# Designing an antibody Fv against a SpoIIAA-like protein

The target is a SpoIIAA-like protein from Reichenbachiella: MSVEIISYKDISIIYTNLSGLAKEEGFEVLQEAVDVISQYPPKSVYSLINVEGIKINSAFIDEIKRVGKSNAPYVKGTAAVGLTSMTKLIARTMIKFTGRKAELFDTVEDAKEWLYLVHMGEK

The starting Fv, with heavy (HC) and light (LC) chains each numbered sequentially: VH: EVQLVQSGAEVKKPGSSVKVSCKASGYSFRESIFSWVRQAPGQGLEWMGVIVVALGTTNYAQKFQGRVTITADESTSTAYMELSSLRSEDTAVYYCARLIVLSENLGYYWGQGTLVTVSS VL: NFMLTQPHSVSESPGKTVTISCTRSSGSIDITFVQWYQQRPGSAPTTVIYEDNKRPSGVPDRFSGSIDSSSNSASLTISGLKTEDEADYYCQSYDDNRIYLVFGGGTKLTVL

Predicted structure:
């Protein structure tokens, strides 16, 4: 329900958990994540976003775009879980166009492993 | 302005193939997700498959798997649907439908349709 | 997969309001968005509602969409009916995990 710092294989991941939230609560948590991430050195953050169980509309996608732009100077890699159907394709297309180090996963565990591999220079 | 202009009507013999084109204008072509949808005479809308232009990925309805090929040509801003081994029950109007994924409006834009008649 | 069930036909008088239902057979209607298309005879479909309840530019505000979670259905409501609204109407949603478009069977609207 909130922004957390979690540990995985000697890296810290900023975990933004939006699962089960109402849309307005989700906007607040996304802004909280922006505020937390901005306190880190440039290009030092591994970010994981969980949107499981949220029906993502175009307004929420626009907010994700804004947040992603705000976070870009600080983030080395971003993983997301919980995207399905058309929203997953939209997100993958956005990633392709922006060239950002971001990827979508089916599980939080696969997302954590990918962020570790980014850290190790293997992704 | 978003426009989708499809190729003209075709009359085909059973066992042959047809390739329908859909030329898109407005926004970057790479922002497109194209679905192909057909409508047999007096019938409803039937989804055939999809291509995500930026990713190059396709997905086809099981009914058409093995007979349909959906492609896109970025240099001409044109999507294509090819249906092989045509049968009389493939007689239908074939539509392309476009989503523009980086736009604020995620509604489909539809082509004018292409009538394909399969008869001997 | 699931089915989207629509009434075969509905009719109503000019100036009145009609509601067309779209019921999902399994899984929740709330998981993915519902679109609505209008198809006049001899014409291509056009989008009148996307993302459950949004109208594309140029679609009159007398067209509205809604979701009823308790009946697992979506609805298209057309108020102030005009004779030009006489058309076939299709609902559409997406498979929960894959990029499959699922269409309803369509509803013929007659404006008497």
């Amino acid at each position: 329900m909130s922004v957390e710092i979690i540990s995985y294989k000697d890296i810290s991941i900023i975990y933004t958990n939006l699962s089960g939230l109402a849309k307005e609560e989700g906007f607040e948590v996304l802004q909280e994540a922006v505020d937390v991430i901005s306190q880190y050195p440039p290009k030092s953050v591994y970010s994981l976003i969980n949107v499981e169980g949220i029906k993502i509309n175009s307004a929420f996608i626009d907010e994700i775009k804004r947040v992603g732009k705000s976070n870009a100077p600080y983030v080395k890699g971003t993983a997301a879980v919980g995207l399905t159907s058309m929203t997953k394709l939209i997100a993958r297309t956005m990633i392709k166009f922006t060239g950002r180090k971001a990827e979508l996963f089916d599980t939080v565990e696969d997302a954590k492993e990918w962020l570790y591999l980014v850290h190790m220079g293997e992704k | 302005e978003v426009q989708l202009v499809q190729s003209g009507a075709e009359v085909k013999k059973p066992g042959s193939s047809v390739k329908v084109s859909c030329k898109a204008s407005g926004y970057s072509f790479r922002e497109s997700i194209f679905s192909w949808v057909r409508q047999a005479p007096g019938q409803g809308l039937e989804w055939m498959g999809v291509i995500v232009v930026a990713l190059g990925t396709t997905n086809y309805a099981q009914k058409f798997q093995g007979r349909v090929t959906i492609t896109a040509d970025e240099s001409t801003s044109t999507a294509y649907m090819e249906l092989s081994s045509l049968r009389s029950e493939d007689t239908a109007v074939y539509y392309c439908a476009r989503l523009i994924v980086l736009s604020e409006n995620l509604g489909y834009y539809w082509g004018q349709g292409t009538l394909v008649t399969v008869s001997s | 997969n699931f089915m989207l069930t629509q009434p075969h036909s509905v009719s109503e008088s000019p100036g009145k309001t009609v509601t067309i239902s779209c019921t999902r057979s399994s899984g929740s209607i709330d998981i993915t968005f519902v679109q609505w298309y209008q198809q006049r005879p001899g014409s291509a479909p056009t989008t009148v509602i996307y993302e459950d309840n949004k109208r594309p530019s140029g679609v009159p505000d007398r067209f509205s969409g809604s979701i009823d979670s308790s009946s697992n259905s979506a609805s298209l409501t057309i108020s102030g009916l005009k004779t030009e609204d006489e058309a076939d109407y299709y609902c559409q949603s997406y498979d929960d995990n894959r990029i499959y478009l699922v269409f309803g069977g369509g509803t013929k609207l007659t404006v008497l």

Nothing here is measured; structures and outcomes alike are computed predictions.

## CDR-L3 and target S85

The first candidate, LC R98K, replaces an arginine that grazes target S85. With lysine, the Fv is predicted to bind about as before, so the starting design remains the template, the best design so far. LC K98 hydrogen-bonds to S85 through its backbone, which probably needs no particular side chain.

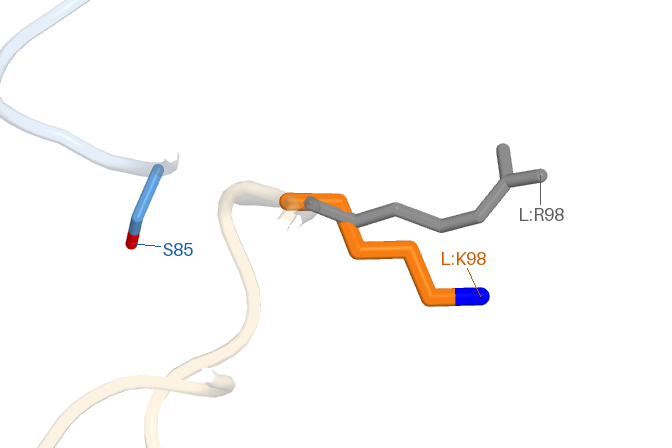
LC R98K beside target S85, with the old side chain gray, the new one orange and the target blue. These views use one predicted model apiece and draw its polar contacts as dashes; only those that persist from model to model count as bonds in the text.

LC I99V shortens a side chain resting on target L89. It is predicted to outperform the template and is adopted. Valine keeps L89 and adds target S85, while HC I33 gains target I90. The smaller hydrophobe may let the surfaces settle closer.

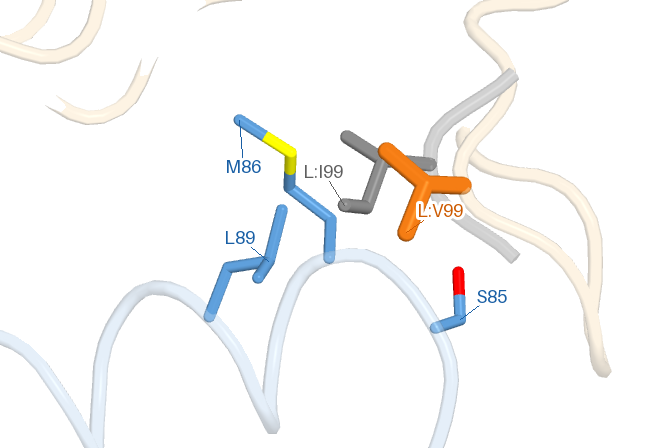
LC I99V with target S85, M86 and L89.

## Around target K55 to S58

LC F33N/E51D/Y94D alters all three light-chain CDRs. F33 lies against target K55, I56 and N57, E51 hydrogen-bonds to target S58, and Y94 contacts target M86. The candidate wins on predicted affinity and becomes the template.

LC N33 hydrogen-bonds to the backbone of target I56, LC D51 retains the S58 bonds, and LC D94 still meets M86. LC T32 gains a backbone bond to target K55, while LC K54 loses its bond to S58. An amide plausibly suits exposed loop backbone better than a phenyl ring, but no single substitution can be credited.

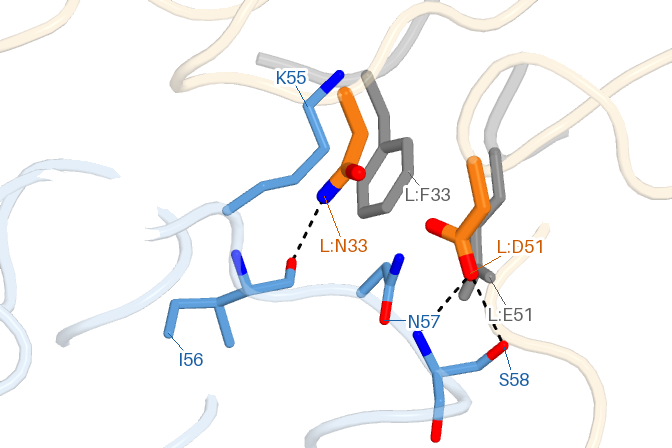
LC F33N/E51D with target K55, I56, N57 and S58.

HC E31D comes with LC N33S/R98N. In the template, HC E31 touches target F97, and LC N33 and R98 bond to target I56 and S85, respectively. The predicted call is far worse, and the template stays. No reliable bound structure emerges, so contacts cannot explain the loss.

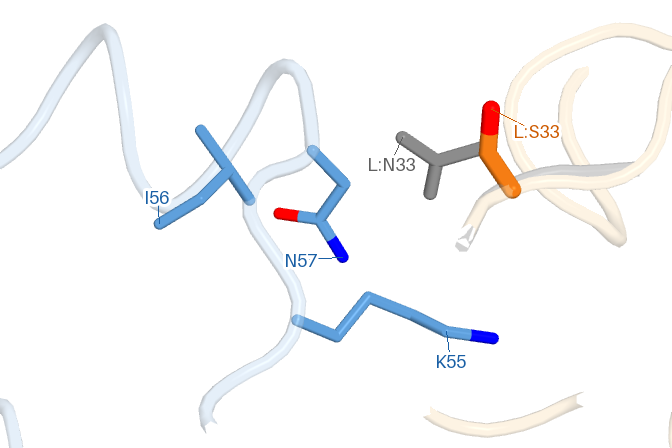
LC N33S, laid onto the template's pose, with target K55, I56 and N57.

## CDR-H3 and CDR-H2

HC E104P replaces a CDR-H3 glutamate with no lasting target contact. Modelled binding is impaired, and the substitution is dropped. Proline makes no stable contact either; its ring may restrict the loop's backbone unfavorably.

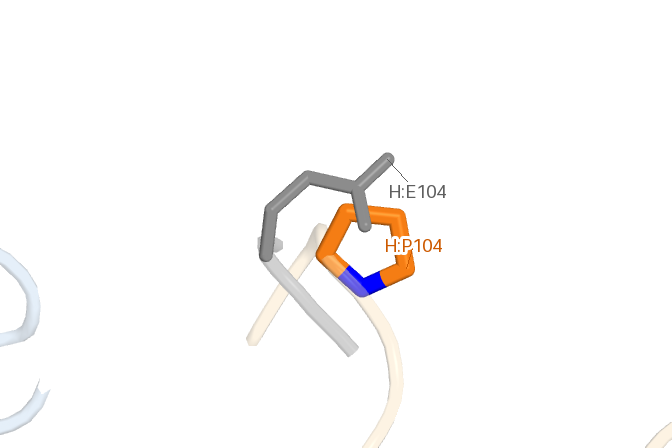
HC E104P, with no target residue near enough to draw.

HC A54I enlarges a CDR-H2 residue touching target F97. Predicted affinity is roughly maintained, and alanine stays. Isoleucine reaches target T93 and K96 as well as F97, so a broader contact need not bring a gain.

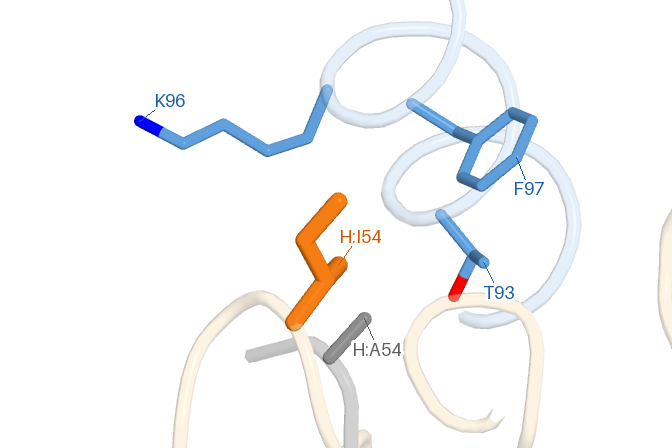
HC A54I with target T93, K96 and F97.

HC N59I, also in CDR-H2, replaces an asparagine that brushes target L89. This Fv is expected to bind more loosely and is set aside. Isoleucine sits against L89, but target M86 trades LC D94 and L101 for HC I33 and L99. That rearrangement may outweigh the new packing.

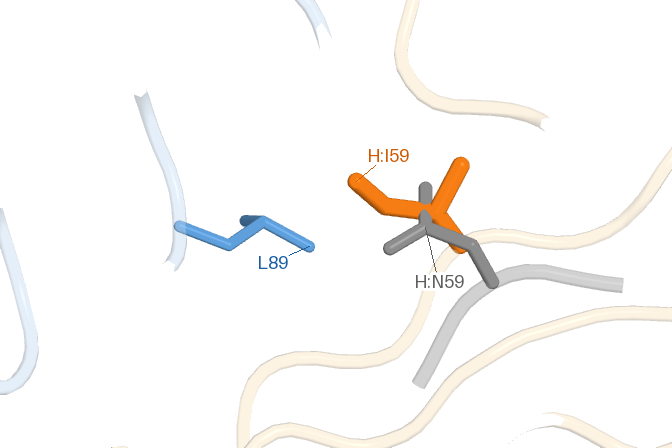
HC N59I with target L89.

## CDR-H1 and the light-chain surface

HC E31M is combined with LC Y50D/R98Y. HC E31 rests on target F97, framework LC Y50 skims target S58, and the LC R98 backbone bonds to target S85. The template is predicted to be by far the better binder and is kept.

HC M31 and LC Y98 preserve those contacts, but LC D50 has no steady partner. HC A54 loses F97, and LC D94 and L101 again lose target M86. The interface may have shifted, though the responsible substitution is unclear.

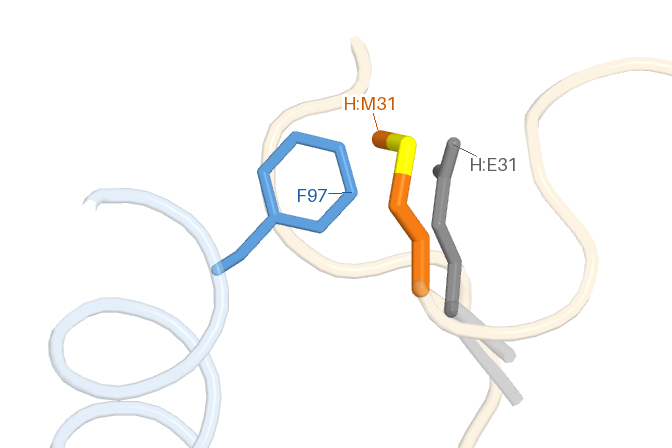
HC E31M with target F97.

HC R30M accompanies LC V99W/L101Y. HC R30 contacts target F97 near the like-charged K96; in CDR-L3, V99 covers target S85 and L89, and L101 meets target M86. The candidate loses heavily on predicted affinity and is discarded. Its placement on the target is uncertain. Two large aromatics might overcrowd CDR-L3, but their effect is not isolated.

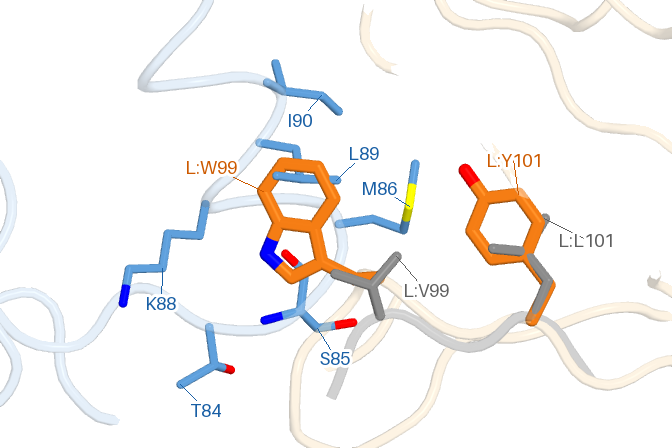
LC V99W/L101Y, laid onto the template's pose, with target residues including S85, M86 and L89.

## Beside target N57 and S58

LC D51E restores the original CDR-L2 glutamate where aspartate touches target N57 and hydrogen-bonds to S58. The computed call is better, making this the template. Glutamate keeps the bonds to the S58 backbone and side chain and also packs against it. LC K54 regains its S58 bond, and HC L106 moves from S58 to N57. The extra methylene probably gives this polar network better spacing, and the earlier triple's gain likely came from LC F33N, Y94D or both.

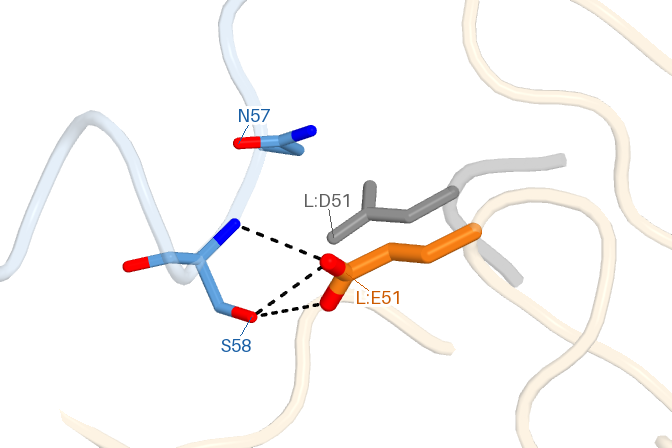
LC D51E with target N57 and S58.

HC I33V/L106T is paired with LC I31N. HC I33 in CDR-H1 contacts target I90, HC L106 in CDR-H3 covers target N57 and I61, and LC I31 in CDR-L1 grazes target G53 and K55. Predicted binding is severely impaired, so the template stands.

HC V33 meets target M86 instead, HC T106 disengages, and LC N31 only brushes G53. HC L99, HC V101 and LC D94 lose target I90, T93 and M86, respectively. Reduced hydrophobic packing is a plausible collective cause.

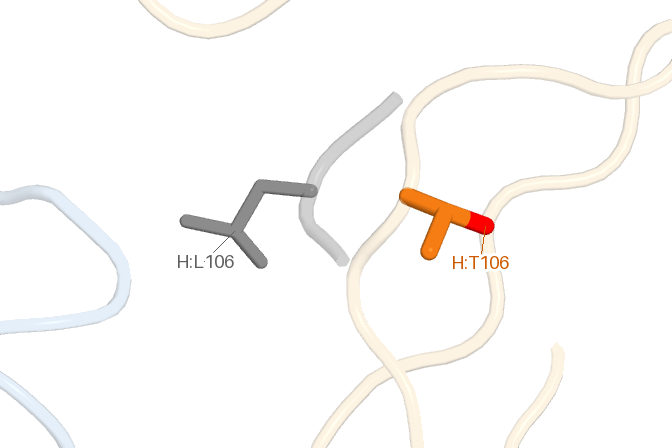
HC L106T, with the template laid onto the new pose and no target residue near enough to draw.

## The rim of the interface

HC E31G removes the side chain lying against target F97. Computed affinity is about maintained, and the template is unchanged. Glycine only skims target T93 and F97, while HC I33 gains target L89 and HC V101 gains target I90. The glutamate's contact seems dispensable, or is compensated.

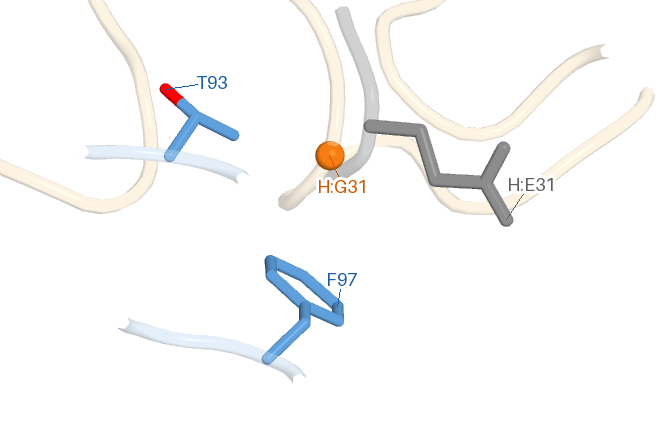
HC E31G with target T93 and F97.

LC N97K adds a positive charge where CDR-L3 lightly touches target T84 and S85. The Fv is predicted to bind much as before, and asparagine stays. Lysine's contacts are equally faint, probably leaving its charge little to do.

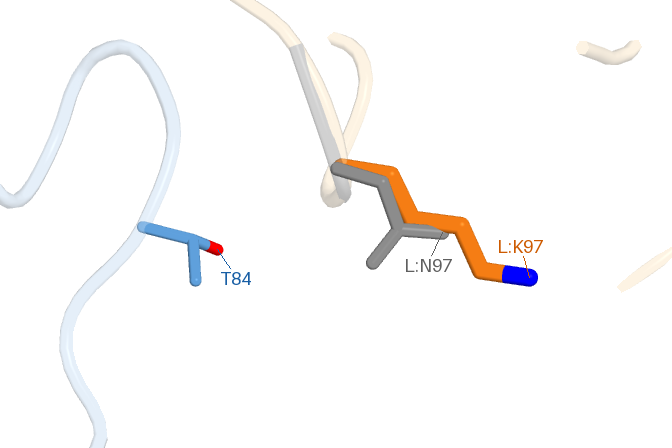
LC N97K with target T84.

HC E31I swaps the glutamate on target F97 for a branched hydrophobe. The template is expected to bind better and is retained. Isoleucine still contacts F97, but LC V99 and L101 lose target M86. Since glycine is tolerated, branched bulk disturbing the fit is a likelier cause than lost charge.

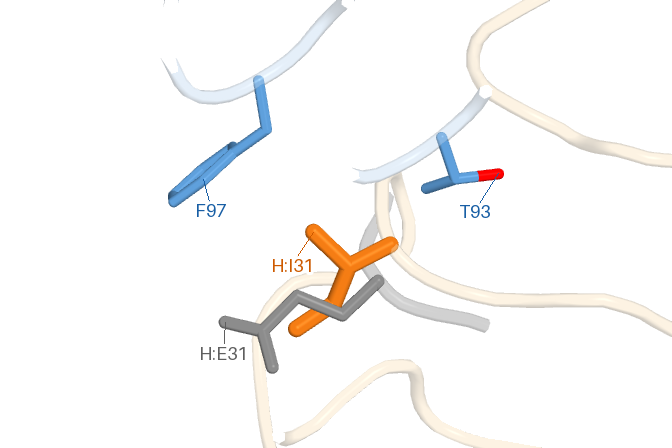
HC E31I with target T93 and F97.

LC I31Q replaces the isoleucine that grazes target G53 and K55. It roughly ties on predicted affinity and is not carried forward. Glutamine touches both just as lightly, suggesting this side chain contributes little.

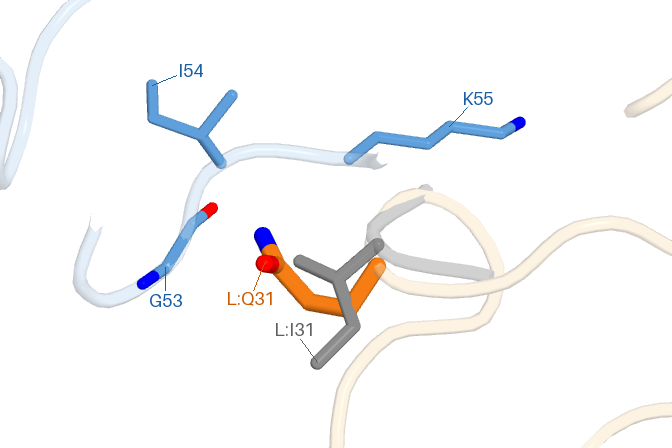
LC I31Q with target G53, I54 and K55.

## The whole interface

The best design carries LC F33N/Y94D/I99V and is predicted to bind far better than the start, with a confidently modelled interface: VH: EVQLVQSGAEVKKPGSSVKVSCKASGYSFRESIFSWVRQAPGQGLEWMGVIVVALGTTNYAQKFQGRVTITADESTSTAYMELSSLRSEDTAVYYCARLIVLSENLGYYWGQGTLVTVSS VL: NFMLTQPHSVSESPGKTVTISCTRSSGSIDITNVQWYQQRPGSAPTTVIYEDNKRPSGVPDRFSGSIDSSSNSASLTISGLKTEDEADYYCQSDDDNRVYLVFGGGTKLTVL

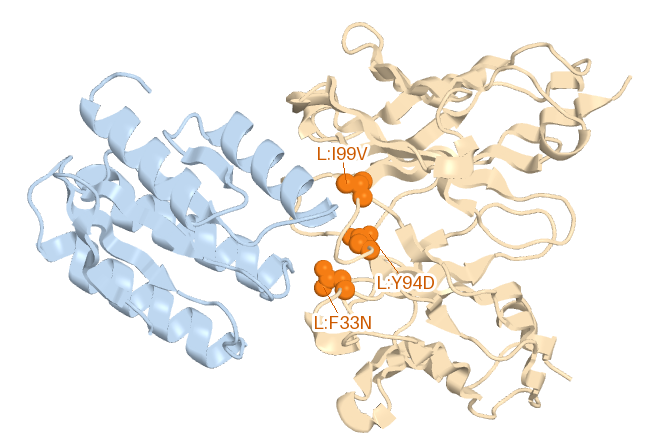
The final complex, with the target pale blue, the binder pale orange and the changed side chains as orange spheres.

Along target K55 to S58, the predictions favor polar partners: an amide at LC 33 facing the I56 backbone, glutamate rather than aspartate at LC 51, LC K54 bonding to S58, and LC D52 forming a salt bridge with K55. HC L106 supplies neighboring hydrophobic packing.

Along the target helix from M86 to F97, they mainly favor modest aliphatic side chains: LC V99 and L101, and HC I33, V52, L55, L99, V101 and L102. Of these, only LC V99 is supported by a single substitution. The CDR-L3 backbone holds target T84 and S85.

The predictions disfavor proline at HC 104, isoleucine at HC 31 or 59, and changes that pull the light chain off target M86. The single substitutions tried at LC 31, 97 and 98 offer no clear predicted gain.